The site on the peptide methionine sulfoxide reductase MsrA from Methanococcus maripaludis posed a problem of mixed chemistry. Leucine and isoleucine side chains lay among acids, bases and amides, on helices and the loops beside them. A binder had to cover the nonpolar patches without leaving the neighbouring polar groups short of partners.

Target sequence: MTNTETAVFGMGCFWSAEELFRKINGVISTEVGFMGGNIKNPTYGQVCRGRSGHIEVVNIIYNPKILKYDDLLELFWNNHDPTTPNRQGWDVGEQYSSHIFYFTEEQKLLAEKSFEKIQKNSELKIVTAIRKASDFFPAEEYHQKYFMKKNNCILNF

The starting binder, a 124-residue nanobody: DVQLVESGGGLVHPGGSLRLSCAASGRTSDTKAMGWFRQAPGKDREFVAAISLKARITYYADSVQGRFTISRDNDKNSVYLQMNSLKPEDTAVYYCAAADSNKLGNIERYARYWGRGTQVTVSS

Predicted complex (target, then binder):
């Protein structure tokens, strides 16, 4: 049985986030969906209207013998803009907010240390929320591995 | 400025192996990632593999995952691409690129320096 760990990030459009992580050596699987809001089993439309409180997230299952949580945090910080509240680039809405959802106290501590490091090197305020993971609601199959299925090479910044 | 020189290309039969090398020189202190791209005749250049120079993170195109391995020499400014189980579809000019960003998901956009390329031909 392979020992696995889970990481969950919100970093804008979850299509682009999944495309990034699914190609990383040591990532076993990815799934896109919603976390952090108060509506159970939300539809994509309910989340887009901004009333749900849900964040678009990528759920990452990884092999800790190959990747450390700190490696995933480095990818997180370097592949989106963590200074823009309630948006990522041209995608405006709370669902695109920068988020780290932690499962363990170790993940919380590592996330907080990484936040401090990024903030020291940023003239702008880092607005990433660091929150305890809650229920993950998978998005419809249409949204899973979207760029792989469509052969698009454009990834979110 | 960073200069990149590729080597190790050649002609091999299908199922064969080649190891490409990319030697980086010049002002390499700003380089955050290096990668390999390829371009077959009449096609757009496409991403092959990338490595973050400070972290252990490697990243591969779907078409090469499991067959190609990117690595770095700690004592030299060199990056390697081990290509196994080669197919005729792998025939291309292979380019090394150096990027000033760890944005591995979009390394081509941040690639500031490119080598001249090395030819790989896989012929049945």
């Amino acid at each position: 049985m392979t020992n696995t760990e889970t990481a969950v990030f919100g970093m804008g459009c979850f299509w682009s986030a999944e495309e990034l992580f699914r190609k990383i050596n040591g990532v076993i699987s990815t799934e896109v969906g919603f976390m952090g809001g108060n509506i159970k089993n939300p539809t994509y439309g309910q989340v887009c209207r901004g009333r749900s409180g849900h964040i678009e997230v990528v759920n990452i299952i990884y092999n800790p013998k190959i990747l450390k949580y700190d490696d995933l945090l480095e990818l997180f910080w370097n592949n989106h803009d963590p200074t823009t509240p309630n948006r990522q680039g041209w995608d405006v809405g709370e669902q695109y907010s920068s988020h780290i959802f932690y499962f363990t106290e170790e993940q919380k501590l590592l996330a907080e240390k990484s936040f401090e490091k990024i903030q020291k090197n940023s003239e702008l305020k880092i607005v990433t929320a660091i929150r305890k993971a809650s229920d993950f609601f998978p998005a419809e199959e249409y949204h899973q591995k979207y760029f792989m299925k469509k052969n698009n090479c454009i990834l979110n910044f | 400025d960073v200069q990149l020189v590729e080597s190790g290309g050649g002609l091999v039969h299908p199922g064969g192996s080649l190891r490409l090398s990319c030697a980086a020189s010049g002002r390499t202190s700003d380089t955050k990632a290096m990668g390999w791209f390829r371009q077959a005749p009449g096609k757009d250049r496409e991403f092959v593999a990338a490595i973050s120079l400070k972290a252990r993170i490697t990243y591969y195109a779907d078409s090469v995952q499991g067959r190609f391995t990117i690595s770095r020499d700690n004592d030299k400014n060199s990056v390697y691409l081990q290509m196994n189980s080669l197919k005729p579809e792998d025939t291309a000019v292979y380019y090394c690129a150096a990027a000033d960003s760890n944005k591995l998901g979009n390394i081509e956009r941040y690639a500031r320096y490119w080598g001249r390329g090395t030819q790989v031909t896989v012929s049945s």

Numbering is sequential along each chain and follows no antibody scheme. All structures and changes in binding were computed, reflecting how a predictive model judged each variant's interface, and none was measured. Each trial was made on the best design so far, called the template, and compared with it.

At the start, the binder's CDR2 made most of the contacts. R56 formed a salt bridge with target D71, I57 lay against target I24, D71 and L75, and T58 paired backbone to backbone with target N25. Binder Y59 covered target L20, K23 and I24. Framework D62 formed a salt bridge with target R22, and N102 in CDR3 rested on target N78.

## Trial 1: Y59K and L104H

With Y59K in CDR2 and L104H in CDR3, predicted affinity decreased. Y59 had covered the target's L20, K23 and I24, while L104 had only grazed its L75 and N79. The variant could not be placed reliably. Both mutations made a largely nonpolar side chain more polar, and a lysine beside target K23 may have been repelled, but their effects could not be separated.

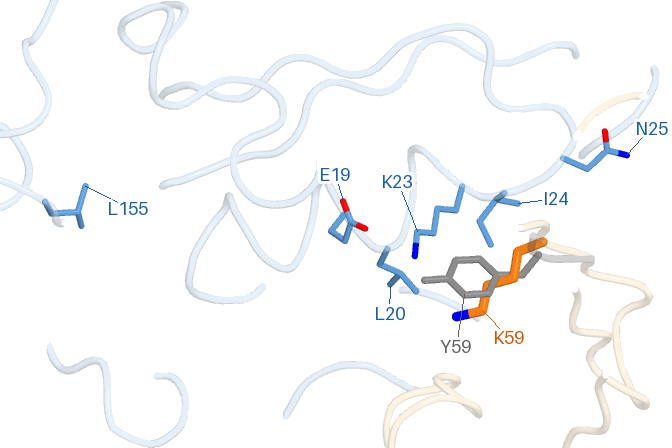
Y59K near target L20, K23 and I24, with the old side chain gray, the new one orange and the target's residues blue. Dashes in these pictures mark polar contacts in a single prediction; some don't hold up in repeat predictions, and the text doesn't count them.

## Trial 2: R56D and Y110N

R56D and Y110N together were predicted to weaken binding, and no dependable pose emerged. Y110, in CDR3, had made no consistent contact, whereas R56 had paired with the target's D71. Turning that salt bridge into a meeting of two acids seemed the likelier cause, although Y110 may have supported its own loop.

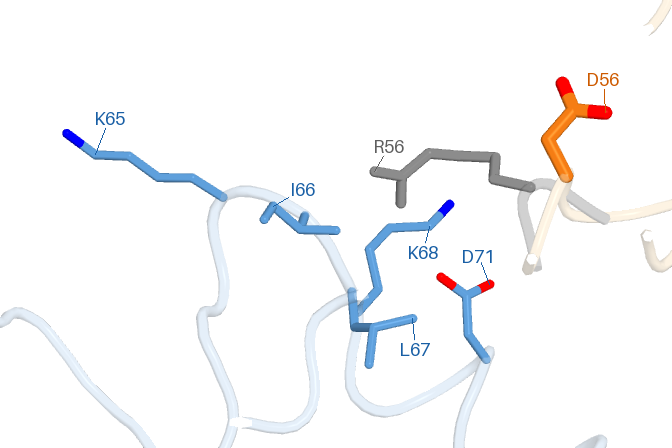
R56D beside target K68 and D71.

## Trial 3: G105M

G105M, in CDR3, left predicted affinity essentially unchanged. The glycine had scarcely reached the target's L20 and N79, and the methionine stretched along the helix carrying S16, E19 and L20. There was evidently room for a long, flexible side chain, but the added contact brought no gain, so the starting design remained the template.

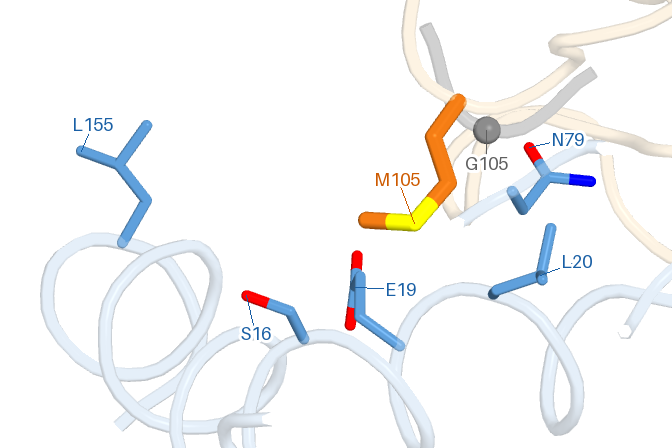
G105M with target S16, E19 and L20.

## Trial 4: K103Y and G105R

The CDR3 pair K103Y and G105R underperformed badly in silico. Both original residues had only skimmed the target, K103 at N78 and N79 and G105 at L20 and N79, and the variant had no trustworthy pose. Since methionine had fitted at 105, length alone was an unlikely problem. A charge near target L20, or a rigid ring at 103, may have been.

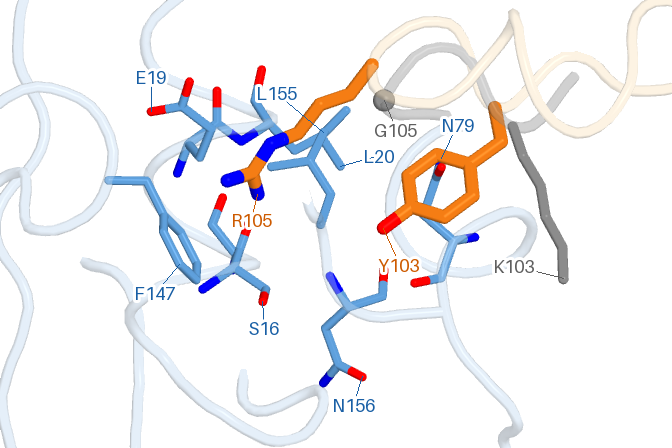
G105R and K103Y laid onto the template's pose, near target S16, L20 and N79.

## Trial 5: N102L and G105M

Combining N102L with G105M greatly improved the modelled interface. N102 had touched only the target's N78. Leucine kept that contact, reached E74 and hydrogen-bonded through its backbone to N79, while M105 lay over target E19 and L20. Nearby, binder K103 gained a hydrogen bond to the target's N78 backbone and L104 reached target L20, though binder D62 came close to the like-charged E19.

As G105M alone had been neutral, the gain pointed to L102, by itself or in concert with M105. Leucine probably covered the carbon portions of the target's polar side chains and helped seat the loop. This variant became the template.

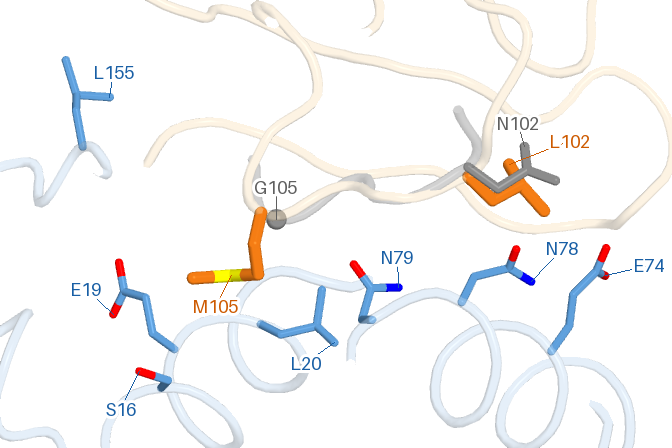
N102L and G105M with target E19, L20, E74, N78 and N79.

## Trial 6: K103P and M105G

Predicted binding was much weaker with K103P and M105G, and the complex was no longer modelled with confidence. Proline could not donate the hydrogen bond that K103 had made to the target's N78 backbone, and it would also constrain the loop. Glycine had no side chain to cover target E19 and L20. Either change could have unseated CDR3.

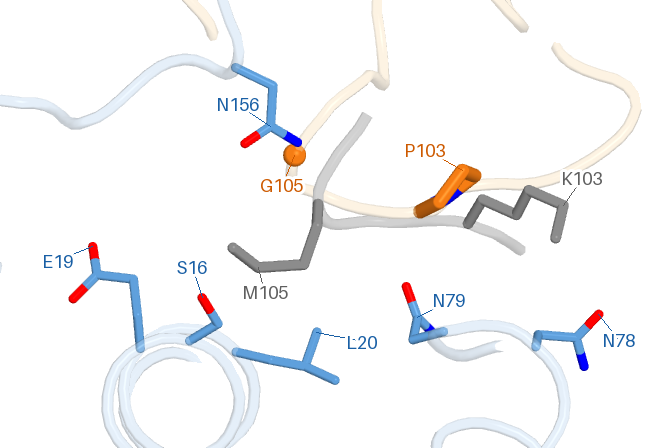
M105G and K103P laid onto the template's pose, near target E19, L20 and N78.

## Trial 7: R109G

R109G made no appreciable difference to predicted binding. Neither arginine nor glycine at this CDR3 position held a lasting contact with the target, so the side chain appeared dispensable. The template kept R109.

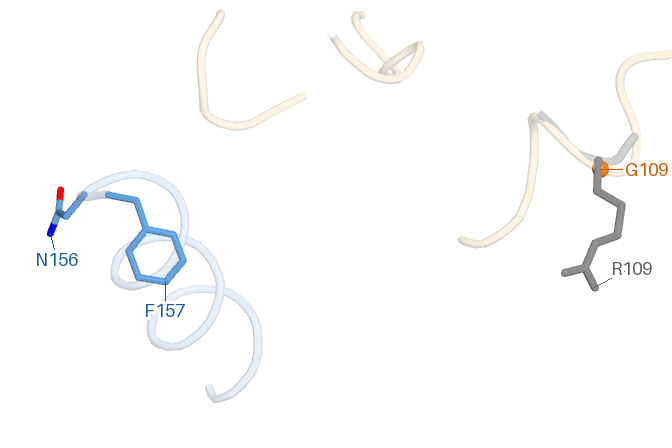
R109G near target N156 and F157.

## Trial 8: K103Y and L104I

The modelled interface deteriorated sharply with K103Y and L104I, leaving no reliable pose. K103 had bonded to the target's N78 backbone, and L104 had spanned target L20 and L75 while its backbone bonded to N79. Isoleucine branches closer to the backbone and may have fitted that space poorly. However, tyrosine at 103 had also accompanied the loss in trial 4 and was equally suspect.

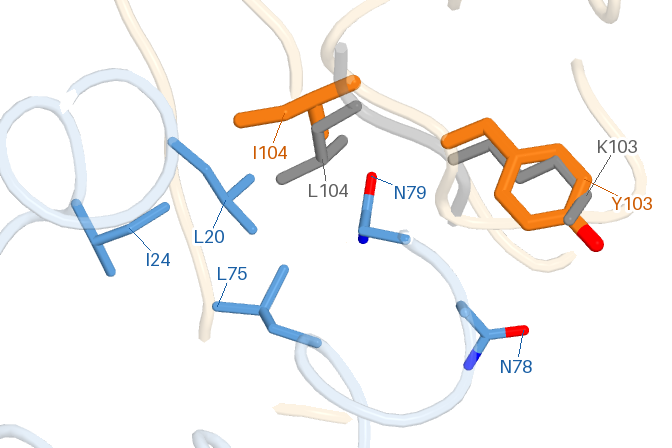
L104I and K103Y with target L20, L75, N78 and N79.

## Trial 9: T58S and L102T

T58S with L102T caused a large decrease in predicted affinity. In CDR2, serine preserved the backbone pairing with the target's N25. T102 hydrogen-bonded to target N78 but gave up leucine's contact with E74 and its backbone bond to N79, and binder L104 came away from target L20. These shifts implicated position 102, where a new polar bond apparently could not replace nonpolar coverage, though T58S was not tested alone.

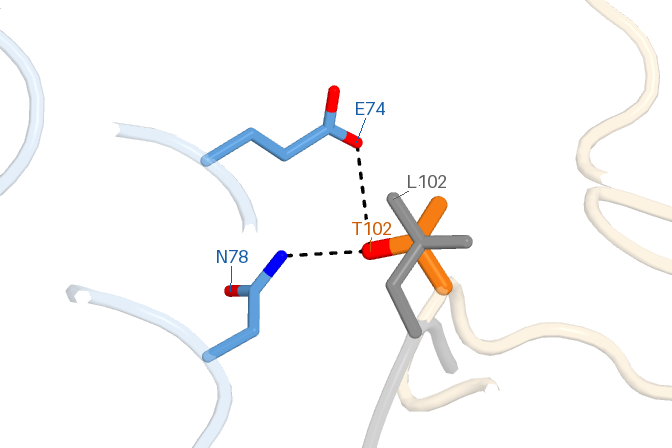
L102T beside target E74 and N78.

## Trial 10: Y59T

Y59T, on its own, increased predicted affinity. The tyrosine had leaned on the target's K23 and I24. Threonine stayed against I24 and added a hydrogen bond to the K23 backbone, probably because its short side chain held the hydroxyl at a suitable distance. Binder M105 also shifted from target E19 toward N79. The mutation was carried into the template.

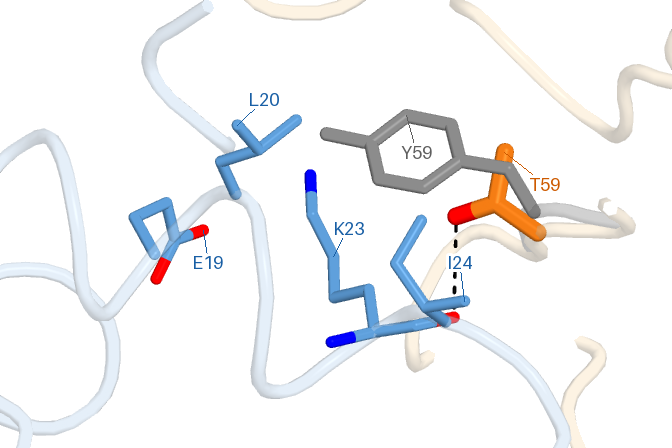
Y59T with target K23 and I24.

## Trial 11: I57S and K103N

I57S and K103N were predicted to weaken binding severely, and the variant found no convincing pose. I57 had sat against the target's I24, D71 and L75, while K103 was by then only brushing N78 and N79. A small, polar serine would leave that partly hydrophobic patch exposed, making I57S the more plausible cause, although this trial could not establish it.

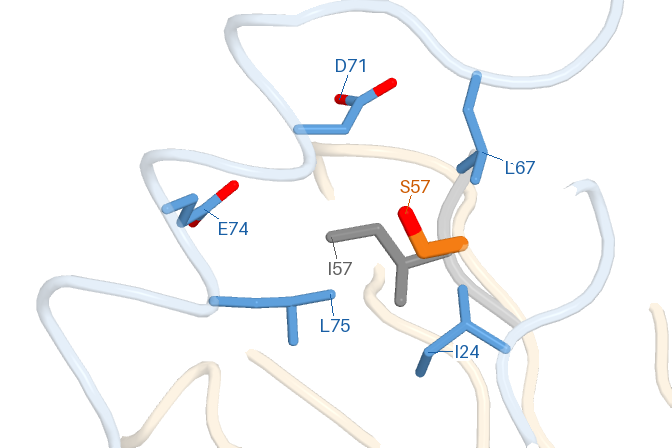
I57S laid onto the template's pose, near target I24, D71 and L75.

## Trial 12: L104S and M105L

A variant carrying L104S and M105L fell far below the template in silico and could not be positioned with confidence. L104 had touched the target's L20 and L75, M105 had covered S16, L20 and N79, and both had bonded to N79 through their backbones. Serine removed nonpolar surface and leucine replaced a slender chain with a branched one, either of which might have disturbed those bonds.

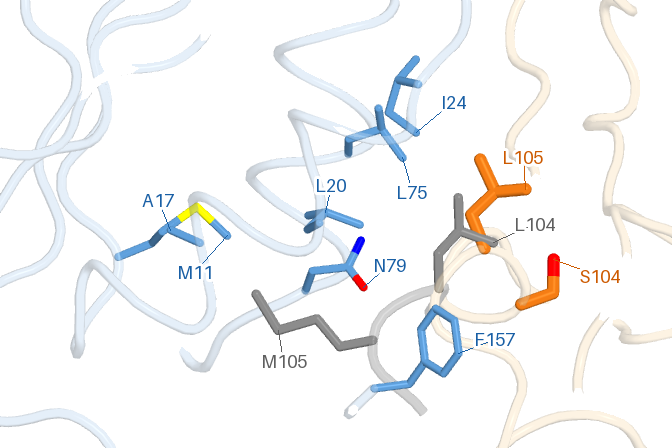
M105L and L104S laid onto the template's pose, near target L20, L75 and N79.

## Trial 13: T59A and L102A

Predicted affinity dropped steeply with T59A and L102A. A59 touched the target's K23 and I24 but lacked threonine's hydrogen bond, although binder Y60 gained a backbone pairing with K23. A102 retained target N78 while losing E74 and the bond to N79, and binder L104 again left target L20. Binder D62 moved away from target E19, but binder K54 approached the like-charged target K117. Both alanines removed features of earlier gains, so both may have contributed.

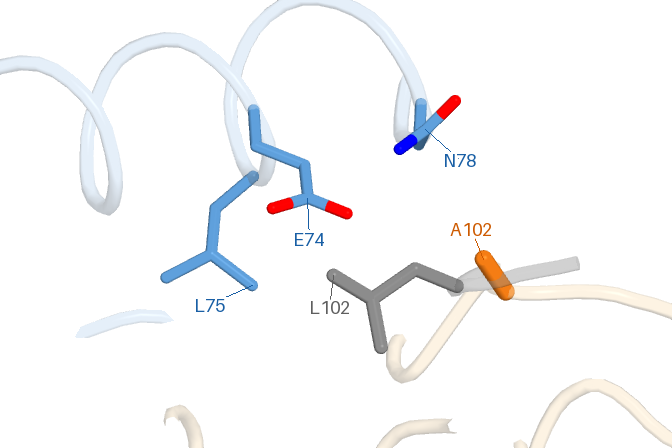
L102A with target E74, L75 and N78.

## Trial 14: T58I and K103N

With T58I and K103N, predicted binding was stronger. I58 kept the backbone pairing with the target's N25 and added side-chain contact with it. N103 settled against target N78 and hydrogen-bonded to its backbone, where lysine had been making only slight contact. A short amide may have held that bond more steadily.

Elsewhere, binder R56 exchanged its salt bridge with target D71 for a backbone hydrogen bond and neared the positive K68, while binder I57 left target I24. Neither mutation could be credited alone, and both entered the template. The tolerance of N103 here added to the suspicion of I57S in trial 11.

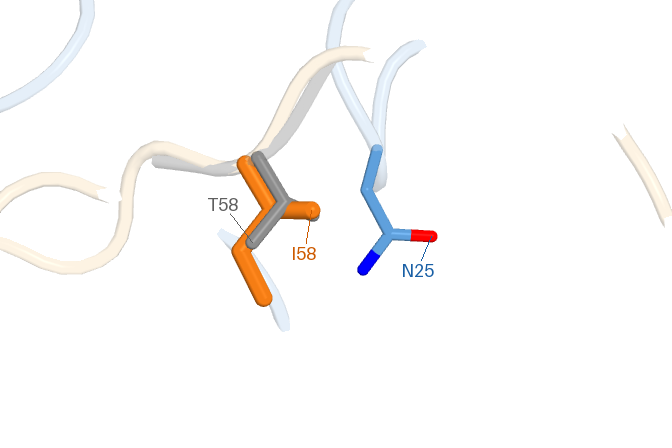
T58I beside target N25.

## Trial 15: T59Y and L102I

T59Y and L102I produced a much poorer modelled interface. Tyrosine returned to the target's K23 and I24 without the hydrogen bond, reversing the favourable change of trial 10. I102 kept target E74 and the backbone bond to N79 but lost N78. This suggested that shape mattered at 102 as well as hydrophobicity, though the reversion probably explained part of the decline.

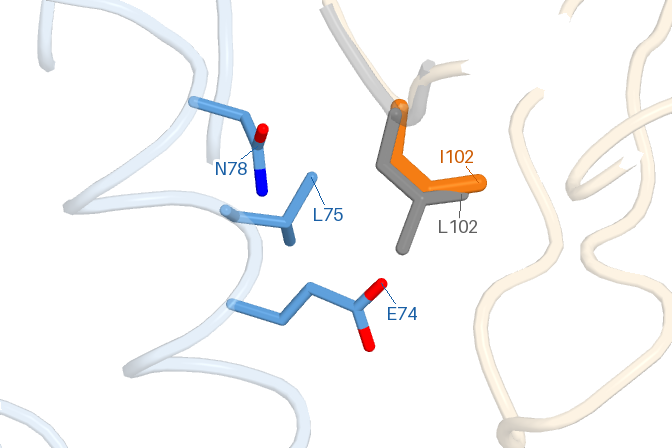
L102I with target E74, L75 and N78.

## Trial 16: L102A and L104W

Pairing L102A with L104W made predicted binding far weaker. A102 again held only the target's N78, losing E74 and the bond to N79. W104 reproduced leucine's contact with target L75 and its backbone bond to N79, gaining nothing from its extra bulk, and binder I57 slid from target D71 to E74. The shortened side chain at 102 offered the clearest explanation, but a cost from tryptophan could not be excluded.

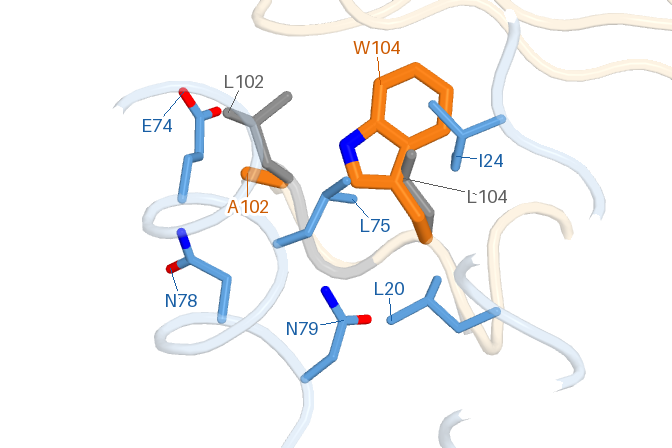
L104W and L102A with target E74, L75, N78 and N79.

## Trial 17: N103R and M105G

The N103R and M105G variant underperformed the template in silico. Arginine barely reached the target's N78 and N79 and lost asparagine's bond to the N78 backbone. Glycine kept its backbone bond to target N79 but uncovered S16 and L20. Binder I57 regained target I24, which apparently did not offset the looser CDR3.

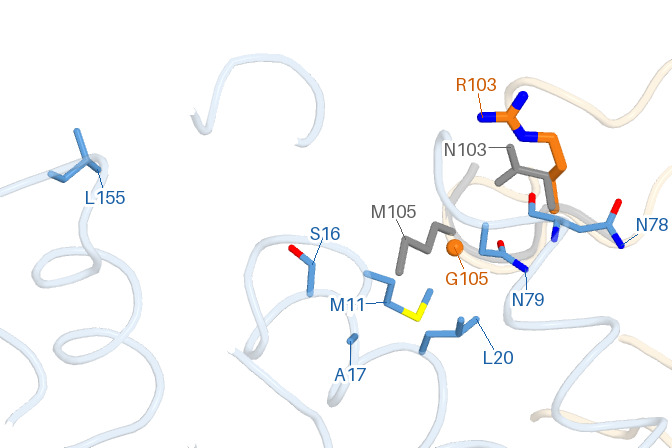
M105G and N103R with target S16, L20, N78 and N79.

## Trial 18: R56Y and N103S

R56Y together with N103S greatly decreased predicted affinity, and no credible pose remained. R56 had lain against the target's K68 and D71, with a backbone bond to D71, and N103 had bonded to the target's N78 backbone. Tyrosine removed a like-charge pairing with K68, but its ring may have fitted poorly, and serine may have been too short to replace the amide. The cause remained unresolved.

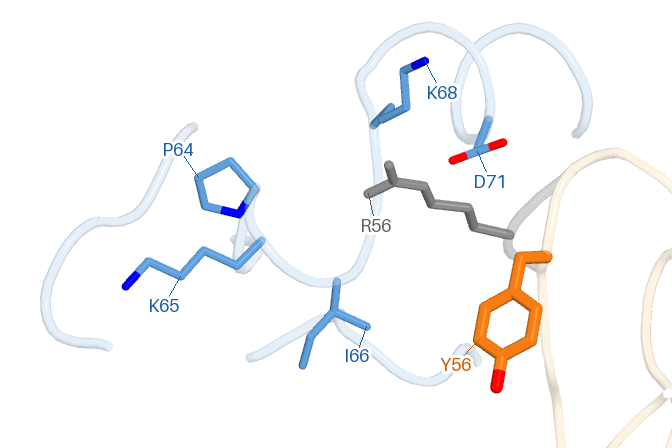
R56Y laid onto the template's pose, near target K68 and D71.

## The final design

The best design was that of trial 14, carrying T58I, Y59T, N102L, K103N and G105M. Its interface was modelled with confidence, and its predicted binding was far stronger than that of the starting nanobody.

Final sequence: DVQLVESGGGLVHPGGSLRLSCAASGRTSDTKAMGWFRQAPGKDREFVAAISLKARIITYADSVQGRFTISRDNDKNSVYLQMNSLKPEDTAVYYCAAADSLNLMNIERYARYWGRGTQVTVSS

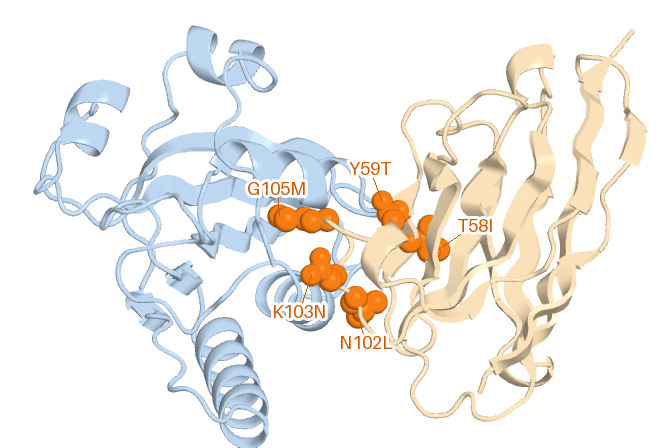
The whole final complex, with the target pale blue, the binder pale orange and the side chains that differ from the start as orange spheres.

## What this target wanted from a binder

The predictions favoured an interface carried by binder positions 56 to 59 and 102 to 105. In CDR3, they preferred leucine at 102 across target E74 and N78, asparagine at 103 bonding to the N78 backbone, leucine at 104 against L75, and methionine at 105 over S16 and L20. This arrangement let the loop's backbone hydrogen-bond to target N79.

In CDR2, they favoured arginine at 56 beside target D71, isoleucine at 57 against L75, isoleucine at 58 along N25, and threonine at 59 bonding to the K23 backbone. Framework D62 kept its salt bridge with target R22, while the side chain at binder position 109 mattered little.

The predictions argued against an acid facing target D71, polar replacements at binder positions 57 and 104, smaller or beta-branched residues at 102, and tyrosine or proline at 103. Those warnings came from paired mutations, so they were less certain than the single-mutation evidence for T59. Overall, the modelled site favoured well-fitted aliphatic side chains, with short polar ones where the target's backbone offered a hydrogen bond.